# Shaping a nanobody against a KTSC domain

The target is a KTSC domain-containing protein from Alphaproteobacteria. Its site consists of several strands and their adjoining loops, and mixes aromatic, aliphatic and charged side chains.

Target sequence: MKKTLFAVFALSLVAFDAHAISRHDIAGMSCSHVQGIVRAEGAAILRYPSPRNPSLTLYDRFVAHGGYCQIDEEAVAFFVPTADTASCAVLKCQPRIFQPFGDD

Starting nanobody (VHH): QVQLVESGGGLVQAGGSLRLSCTASGYTSSLAQVAWYRQAPGKERELVAAIWSDGSTLYADSVKGRFTISRDNTKNTVSLQMDSLKPEDTAVYYCNAGRLSSGKVVSTEFWGQGTQVTVSS

Predicted starting complex, target first:
């Protein structure tokens, strides 16, 4: 007897999809709720109106801390609009040696 | 300064394919995210697909299964393969590097000039 076939199959059901990141529309959420989601999930895609052009919806990945960034990236503070503030602080990964725009 | 250059747009019959490319020039490192947005006449600009440096992707529901976003770090290029094109896919397609910050008070959105895709019925 016995085959242990289904034990192996049950383990494969806990396999992980590296692309299974949650997406959240944050326009109706409080800042603390948004920050709580990002902290609890580690990384999340947030859907929010562009601060520059509110008729445009943006999708950005935000992280709980730099451990969710690639080795050549750093977590940098960003601000997103939420129901209770235009300036909810969240962290986003960007290249560590990157010289972003708006230089002298 | 960073510049985003799109290529690959054009006119194609319904059911056909196009491959869009976005290259970040003025750079030596990969962007943390790249997205394609599109805007049809009289409509708001909308997300089509995005890819992040951790390999995660996002697709609009209207393009899932037909479009594939991919990154080639050896060429510093992000591509959007568009298959089974429909007249409803007709739009200007924009490459976007997301919002970037120097640690100053403001962040800047970086967009390409756009490339026209026209799908005839």
């Amino acid at each position: 007897m016995k085959k242990t076939l289904f034990a192996v199959f049950a383990l494969s059901l806990v396999a992980f999809d590296a692309h299974a990141i949650s997406r959240h529309d944050i326009a109706g959420m409080s800042c603390s709720h948004v920050q709580g989601i990002v902290r609890a999930e580690g990384a999340a895609i947030l859907r929010y109106p562009s601060p520059r052009n509110p008729s445009l919806t943006l999708y950005d990945r935000f992280v709980a801390h730099g451990g969710y960034c690639q080795i050549d990236e750093e977590a940098v503070a960003f601000f997103v609009p939420t129901a209770d503030t235009a300036s909810c602080a969240v962290l986003k990964c960007q290249p560590r040696i990157f010289q972003p725009f708006g230089d002298d | 300064q960073v510049q985003l250059v799109e290529s690959g747009g054009g006119l194609v019959q319904a059911g056909g394919s196009l491959r869009l490319s976005c290259t970040a020039s003025g750079y030596t490192s990969s962007l943390a995210q790249v997205a394609w947005y599109r805007q049809a006449p009289g409509k708001e600009r909308e997300l089509v697909a995005a890819i992040w440096s951790d390999g995660s992707t996002l697709y609009a529901d209207s393009v899932k299964g037909r479009f594939t976003i991919s990154r080639d770090n050896t060429k510093n290029t992000v591509s959007l393969q568009m298959d089974s094109l429909k007249p409803e896919d007709t739009a200007v397609y924009y490459c976007n590097a997301g919002r970037l910050s120097s640690g100053k008070v403001v962040s800047t959105e970086f967009w390409g000039q756009g490339t026209q895709v026209t799908v005839s019925s």

Every structure and outcome described here is computed, not measured. Numbering runs sequentially along each chain, with no antibody scheme.

The nanobody's CDR2 meets target I45, D60, R61 and E73, its CDR3 reaches F78 and Q94, and its framework rests on L56 and Y59. All changes are in the binder. Each design is built on and compared with the template, the best design so far, which is initially the starting nanobody.

## Design 1

What does W52→Y/L58→M/K104→S do?

Prediction: It underperforms badly in silico, with no reliable pose. In the template's CDR2, W52 lies against target I45, D60 and R61, and L58 against target R23 and Y59. A smaller ring and a more flexible chain may fill this surface less well. Binder K104 has no lasting contact to lose.

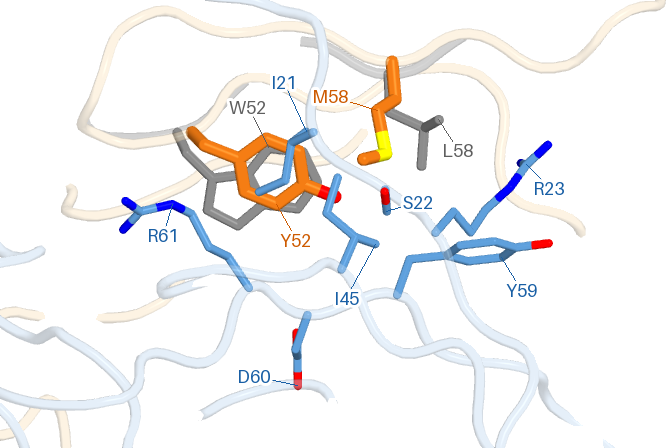
W52→Y/L58→M on the template's pose near target I45, Y59 and R61, with old side chains gray, new ones orange and target residues blue. These views use one predicted model apiece and draw its polar contacts as dashes; a bond that most other predictions lack is treated as absent in the text.

## Design 2

How does S29→K/L31→Q/L100→Q fare?

Prediction: The set is expected to hurt greatly, and its placement is uncertain. In the template, CDR1's S29 and L31 graze target P95, while CDR3's L100 brushes target F78 and Q94. Polar replacements may suit these partly nonpolar surroundings poorly, but such light contacts hardly explain the loss.

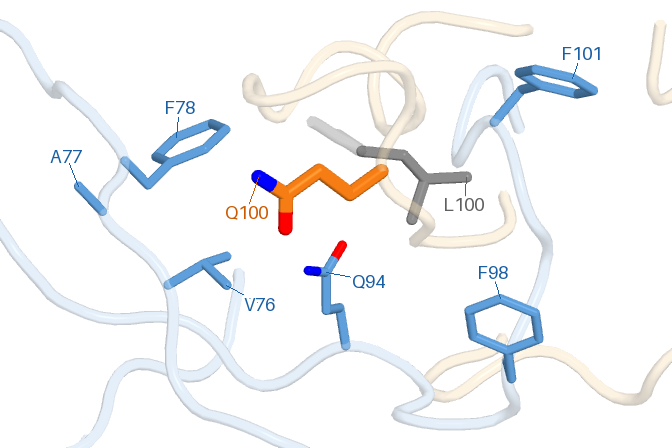
L100→Q with target F78, Q94 and F98.

## Design 3

What follows from Q33→Y/S101→E/S102→G?

Prediction: The design falls far short in silico and finds no convincing pose. Binder Q33 hydrogen-bonds to target D60 and K92, where a rigid ring may not fit. In CDR3, glutamate adds charge where S101 rests on target F78, and glycine may loosen the loop.

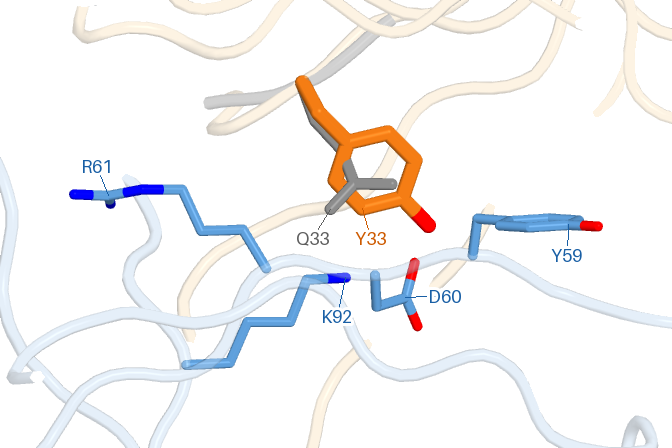
Q33→Y on the template's pose, near target D60 and K92.

## Design 4

What is the effect of S53→R/S101→K/F110→Q?

Prediction: These changes are expected to hurt severely, leaving the docking unresolved. Binder S53 hydrogen-bonds to target E73. Arginine complements that charge but may be too long, and lysine may crowd the spot where binder S101 meets target F78. CDR3's F110 has no steady contact.

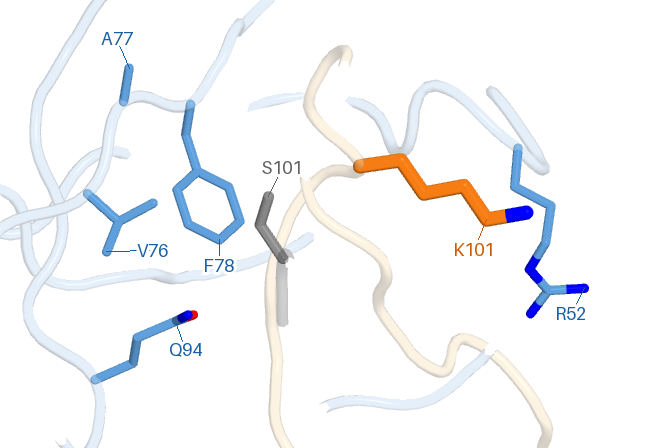
S101→K on the template's pose, near target F78 and Q94.

## Design 5

Where does S30→L/S107→V/F110→N lead?

Prediction: It underperforms by a wide margin in silico, without a dependable pose. Binder S30 skims target P95, and binder S107 sits against target F78. Greasier side chains look reasonable beside both rings, so the contacts offer no clear explanation.

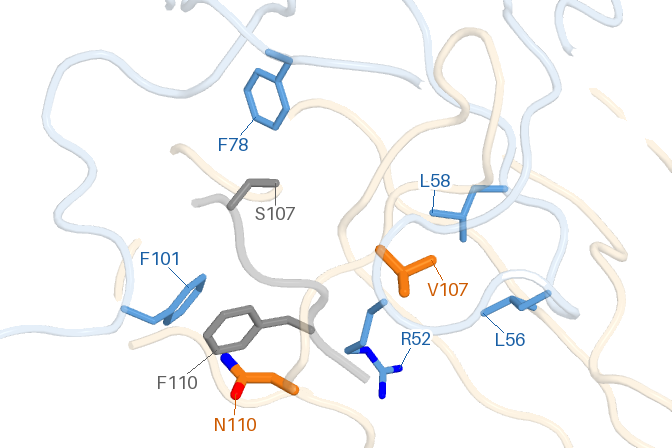
S107→V/F110→N on the template's pose, with target R52, L58 and F78.

## Design 6

What happens with S29→L/S56→P/L58→Q?

Prediction: A large loss is expected, and no clear binding mode emerges. Glutamine puts a polar amide where binder L58 lies on target R23 and Y59. Proline may distort CDR2, though binder S56, like S29, has only glancing contacts.

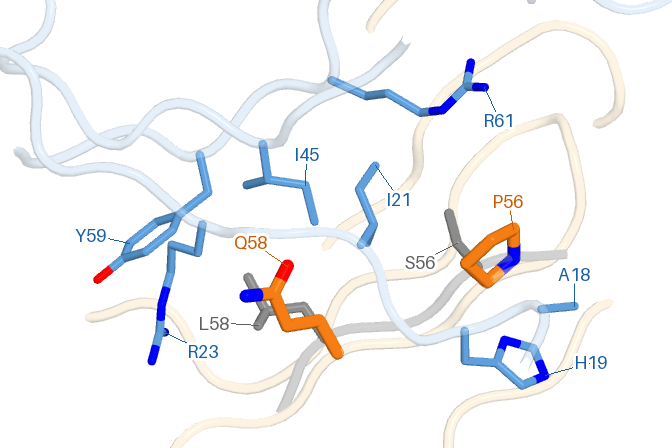
L58→Q/S56→P on the template's pose, near target I21, R23 and Y59.

## Design 7

How does S53→G/D54→A/F110→H compare?

Prediction: In silico it underperforms heavily, with no trustworthy pose. Glycine removes the hydroxyl that bonds to target E73, and alanine removes binder D54's salt bridge to target R61. Stripping both polar links from CDR2 plausibly contributes.

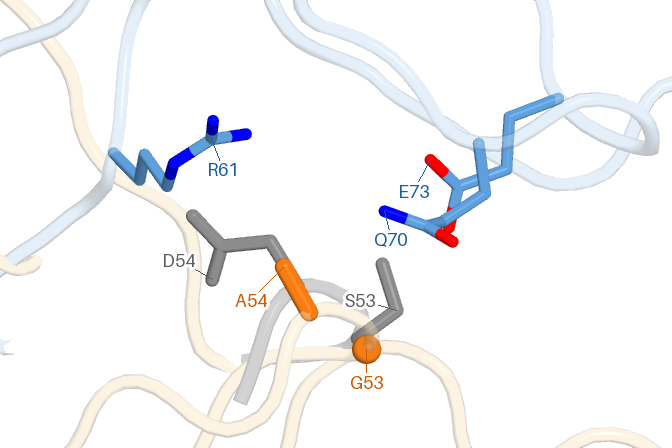
D54→A/S53→G on the template's pose, near target R61 and E73.

## Design 8

What comes of Y27→R/L58→F/L100→M?

Prediction: The combination is expected to hurt substantially, and the nanobody docks differently. Binder residue 58 leaves target R23 and Y59 for H33 and G36, while binder residues 27 and 100 lose their faint contacts. Phenylalanine may fit leucine's place poorly, though any of the changes could drive the move.

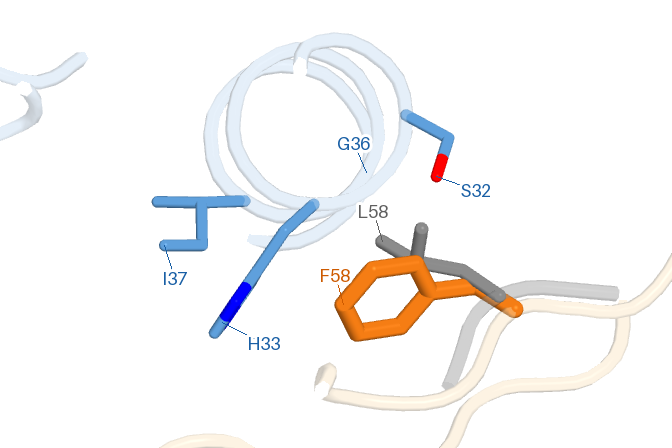
L58→F near target H33 and G36, with the old binder laid onto the new pose.

## Design 9

What does Q33→R/S53→R/E109→D bring?

Prediction: It trails the template by far in silico and has no settled placement. Arginine at binder 33 would approach positive target K92 as well as D60, and arginine at 53 again replaces a compact partner for target E73. In CDR3, E109 hydrogen-bonds to target S50, which the shorter aspartate may not reach.

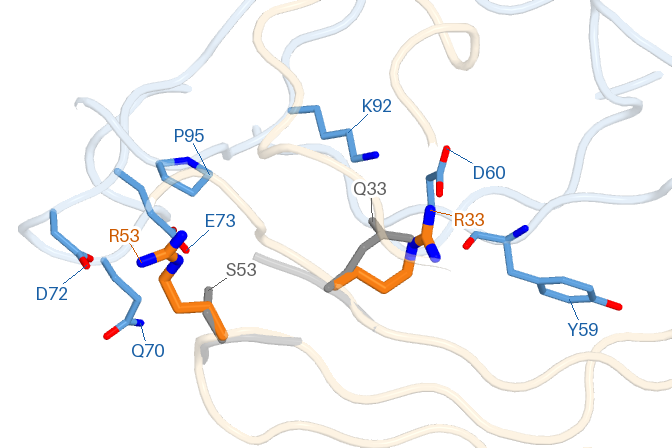
Q33→R/S53→R on the template's pose, near target D60, E73 and K92.

## Design 10

How does the nanobody respond to Q33→S/R99→E/S101→D?

Prediction: The changes are expected to hurt sharply, and the pose becomes uncertain. CDR3's R99 hydrogen-bonds to target Y48 and lies along target L58 and F78. Glutamate shortens that side chain and reverses its charge. Serine may fall short of Q33's partners, and aspartate brings charge next to target F78.

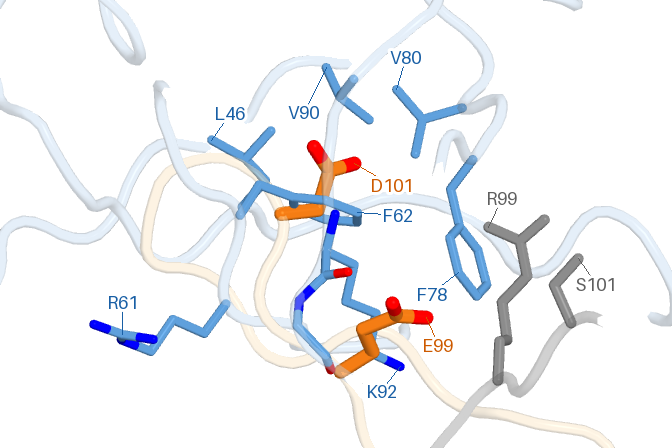
R99→E/S101→D on the template's pose, with target F78 and K92.

## Design 11

What results from S56→G/R99→E/F110→S?

Prediction: This design underperforms drastically in silico, with no credible pose. Binder S56 and F110 contribute little direct contact, so losing R99's packing and hydrogen bonding is the natural suspect. Effects on loop shape remain possible.

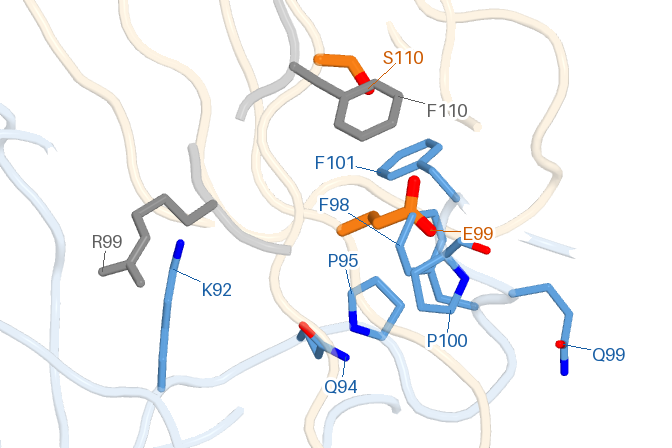
R99→E/F110→S on the template's pose, with target K92, Q94 and F101.

## Design 12

What does Y27→M/G98→D/F110→Y do?

Prediction: It outperforms the template in silico. Binder G98 only brushes target D60 and K92, whereas aspartate forms a salt bridge with K92, perhaps outweighing repulsion from D60. Binder M27 and Y110 make no steady contact, though neither can be ruled out as a contributor.

The pose also shifts. Binder W52 gains a hydrogen bond to target D60, binder G103's backbone bonds to target Q94, and binder V105 settles on target F78. In exchange, binder Q33 loses its bond to D60 and binder R99 leaves target Y48. All three changes carry forward into the new template.

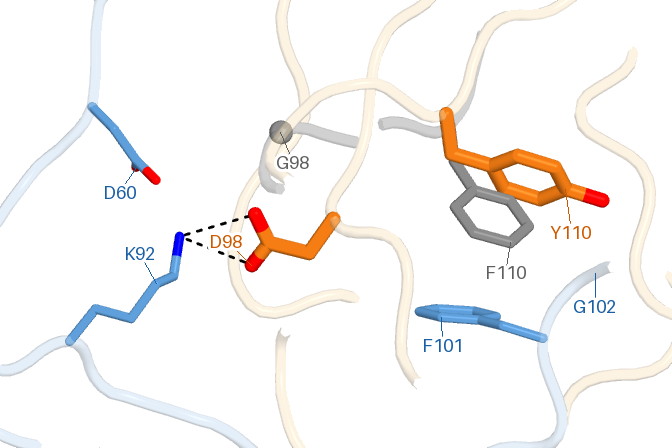
G98→D/F110→Y with target D60, K92 and F101.

## Design 13

How does G55→Y/R99→Y/T108→V fare?

Prediction: It is expected to hurt considerably, with the docking left in doubt. Binder R99 now sits near the like-charged target R52, so removing it might seem useful. However, binder T108 hydrogen-bonds to target Y48, and valine lacks the necessary hydroxyl. Replacing G55, which has no steady contact, could also strain CDR2.

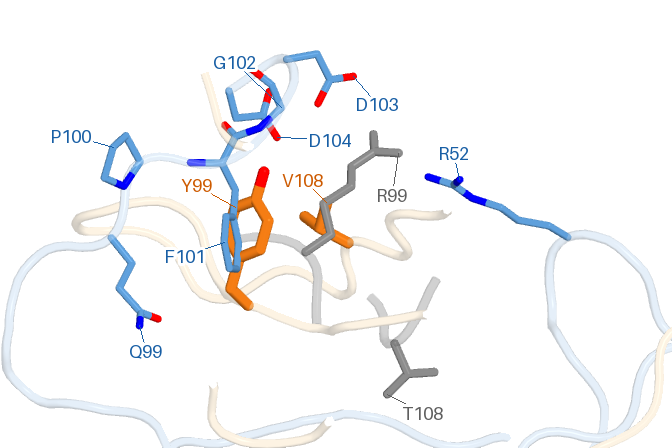
T108→V/R99→Y on the template's pose, with target R52, F101 and D104.

## Design 14

What is the effect of L31→H/W52→Q/V106→L?

Prediction: The design underperforms markedly in silico and lacks a reliable pose. Binder W52 now both packs against target I45, D60 and R61 and hydrogen-bonds to D60. Glutamine can donate a hydrogen bond but has no broad ring, a plausible cause since binder L31 and V106 make little or no contact.

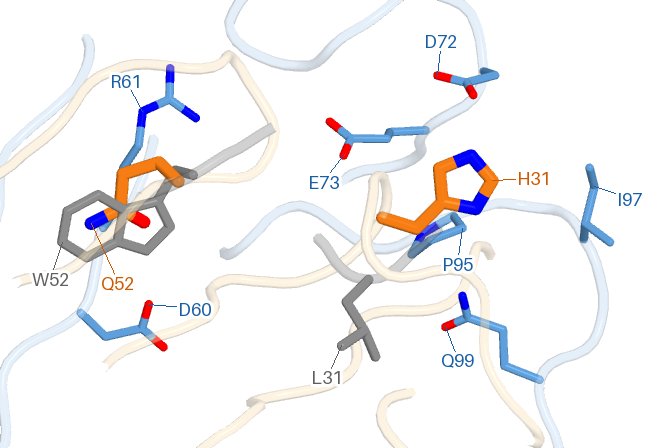
W52→Q/L31→H on the template's pose, with target D60, R61 and P95.

## Design 15

What follows from S53→T/L100→Y/Y110→V?

Prediction: This set is expected to help. Threonine keeps serine's hydrogen bond to target E73 and adds packing, presumably through its methyl group. Where binder L100 only grazes target Q94, tyrosine lies against Q94 and P95, and aromatic rings pair well with proline. Binder residue 110 still has no steady contact.

Binder V105 and E109 give up packing on target Q94 and R52, respectively. The added packing may outweigh this, though no change is tested alone. All three join the template.

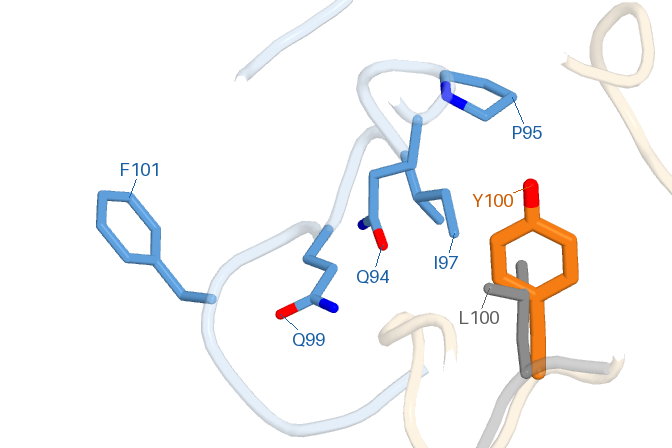
L100→Y with target Q94, P95 and I97.

## Design 16

Where does S56→L/D98→V/Y100→P lead?

Prediction: In silico it underperforms steeply, and no firm pose emerges. Valine cannot form binder D98's salt bridge to target K92. Proline removes the aromatic ring from target Q94 and P95 and may kink CDR3. Binder S56 only skims target R61, so the CDR3 changes are the likelier causes.

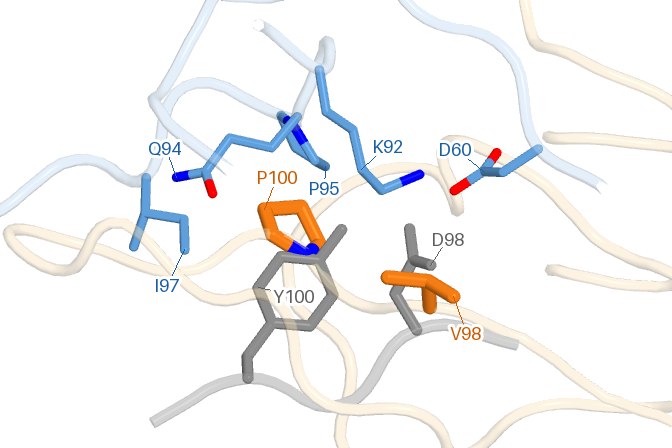
Y100→P/D98→V on the template's pose, near target K92, Q94 and P95.

## The resulting nanobody

Design 15 is the best overall, carrying Y27→M/S53→T/G98→D/L100→Y/F110→V relative to the start. It far outperforms the starting nanobody in silico, and its interface is predicted with confidence.

Final sequence: QVQLVESGGGLVQAGGSLRLSCTASGMTSSLAQVAWYRQAPGKERELVAAIWTDGSTLYADSVKGRFTISRDNTKNTVSLQMDSLKPEDTAVYYCNADRYSSGKVVSTEVWGQGTQVTVSS

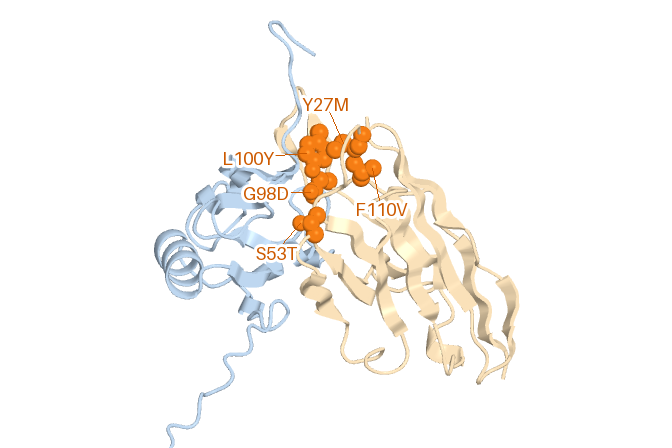
The final complex, with the target pale blue, the binder pale orange and side chains that differ from the start as orange spheres.

## What this target wants

Because changes always come in groups, preferences at single positions are inferences. In CDR2, the predictions favor a broad aromatic at 52 over target I45, D60 and R61, a small hydroxyl side chain at 53 for target E73, an acid at 54 for target R61, and leucine at 58 against target R23, I45 and Y59.

In CDR3, they favor aspartate at 98 for target K92 and tyrosine at 100 on target Q94 and P95. Binder V105 and T108 cover target F78, while T108 and E109 hydrogen-bond to target Y48 and S50. The framework, never varied here, supplies Y37, R45 and W111 around target L56, and L47 on target Y59.

The predictions disfavor designs that shrink binder W52, put arginine or glycine at 53, add charge at 101, introduce proline at 56 or 100, or remove the polar groups of D54, D98 or T108. Every design replacing binder Q33, L58 or R99 also does poorly, so these are best kept, even though R99 ends up beside a like charge.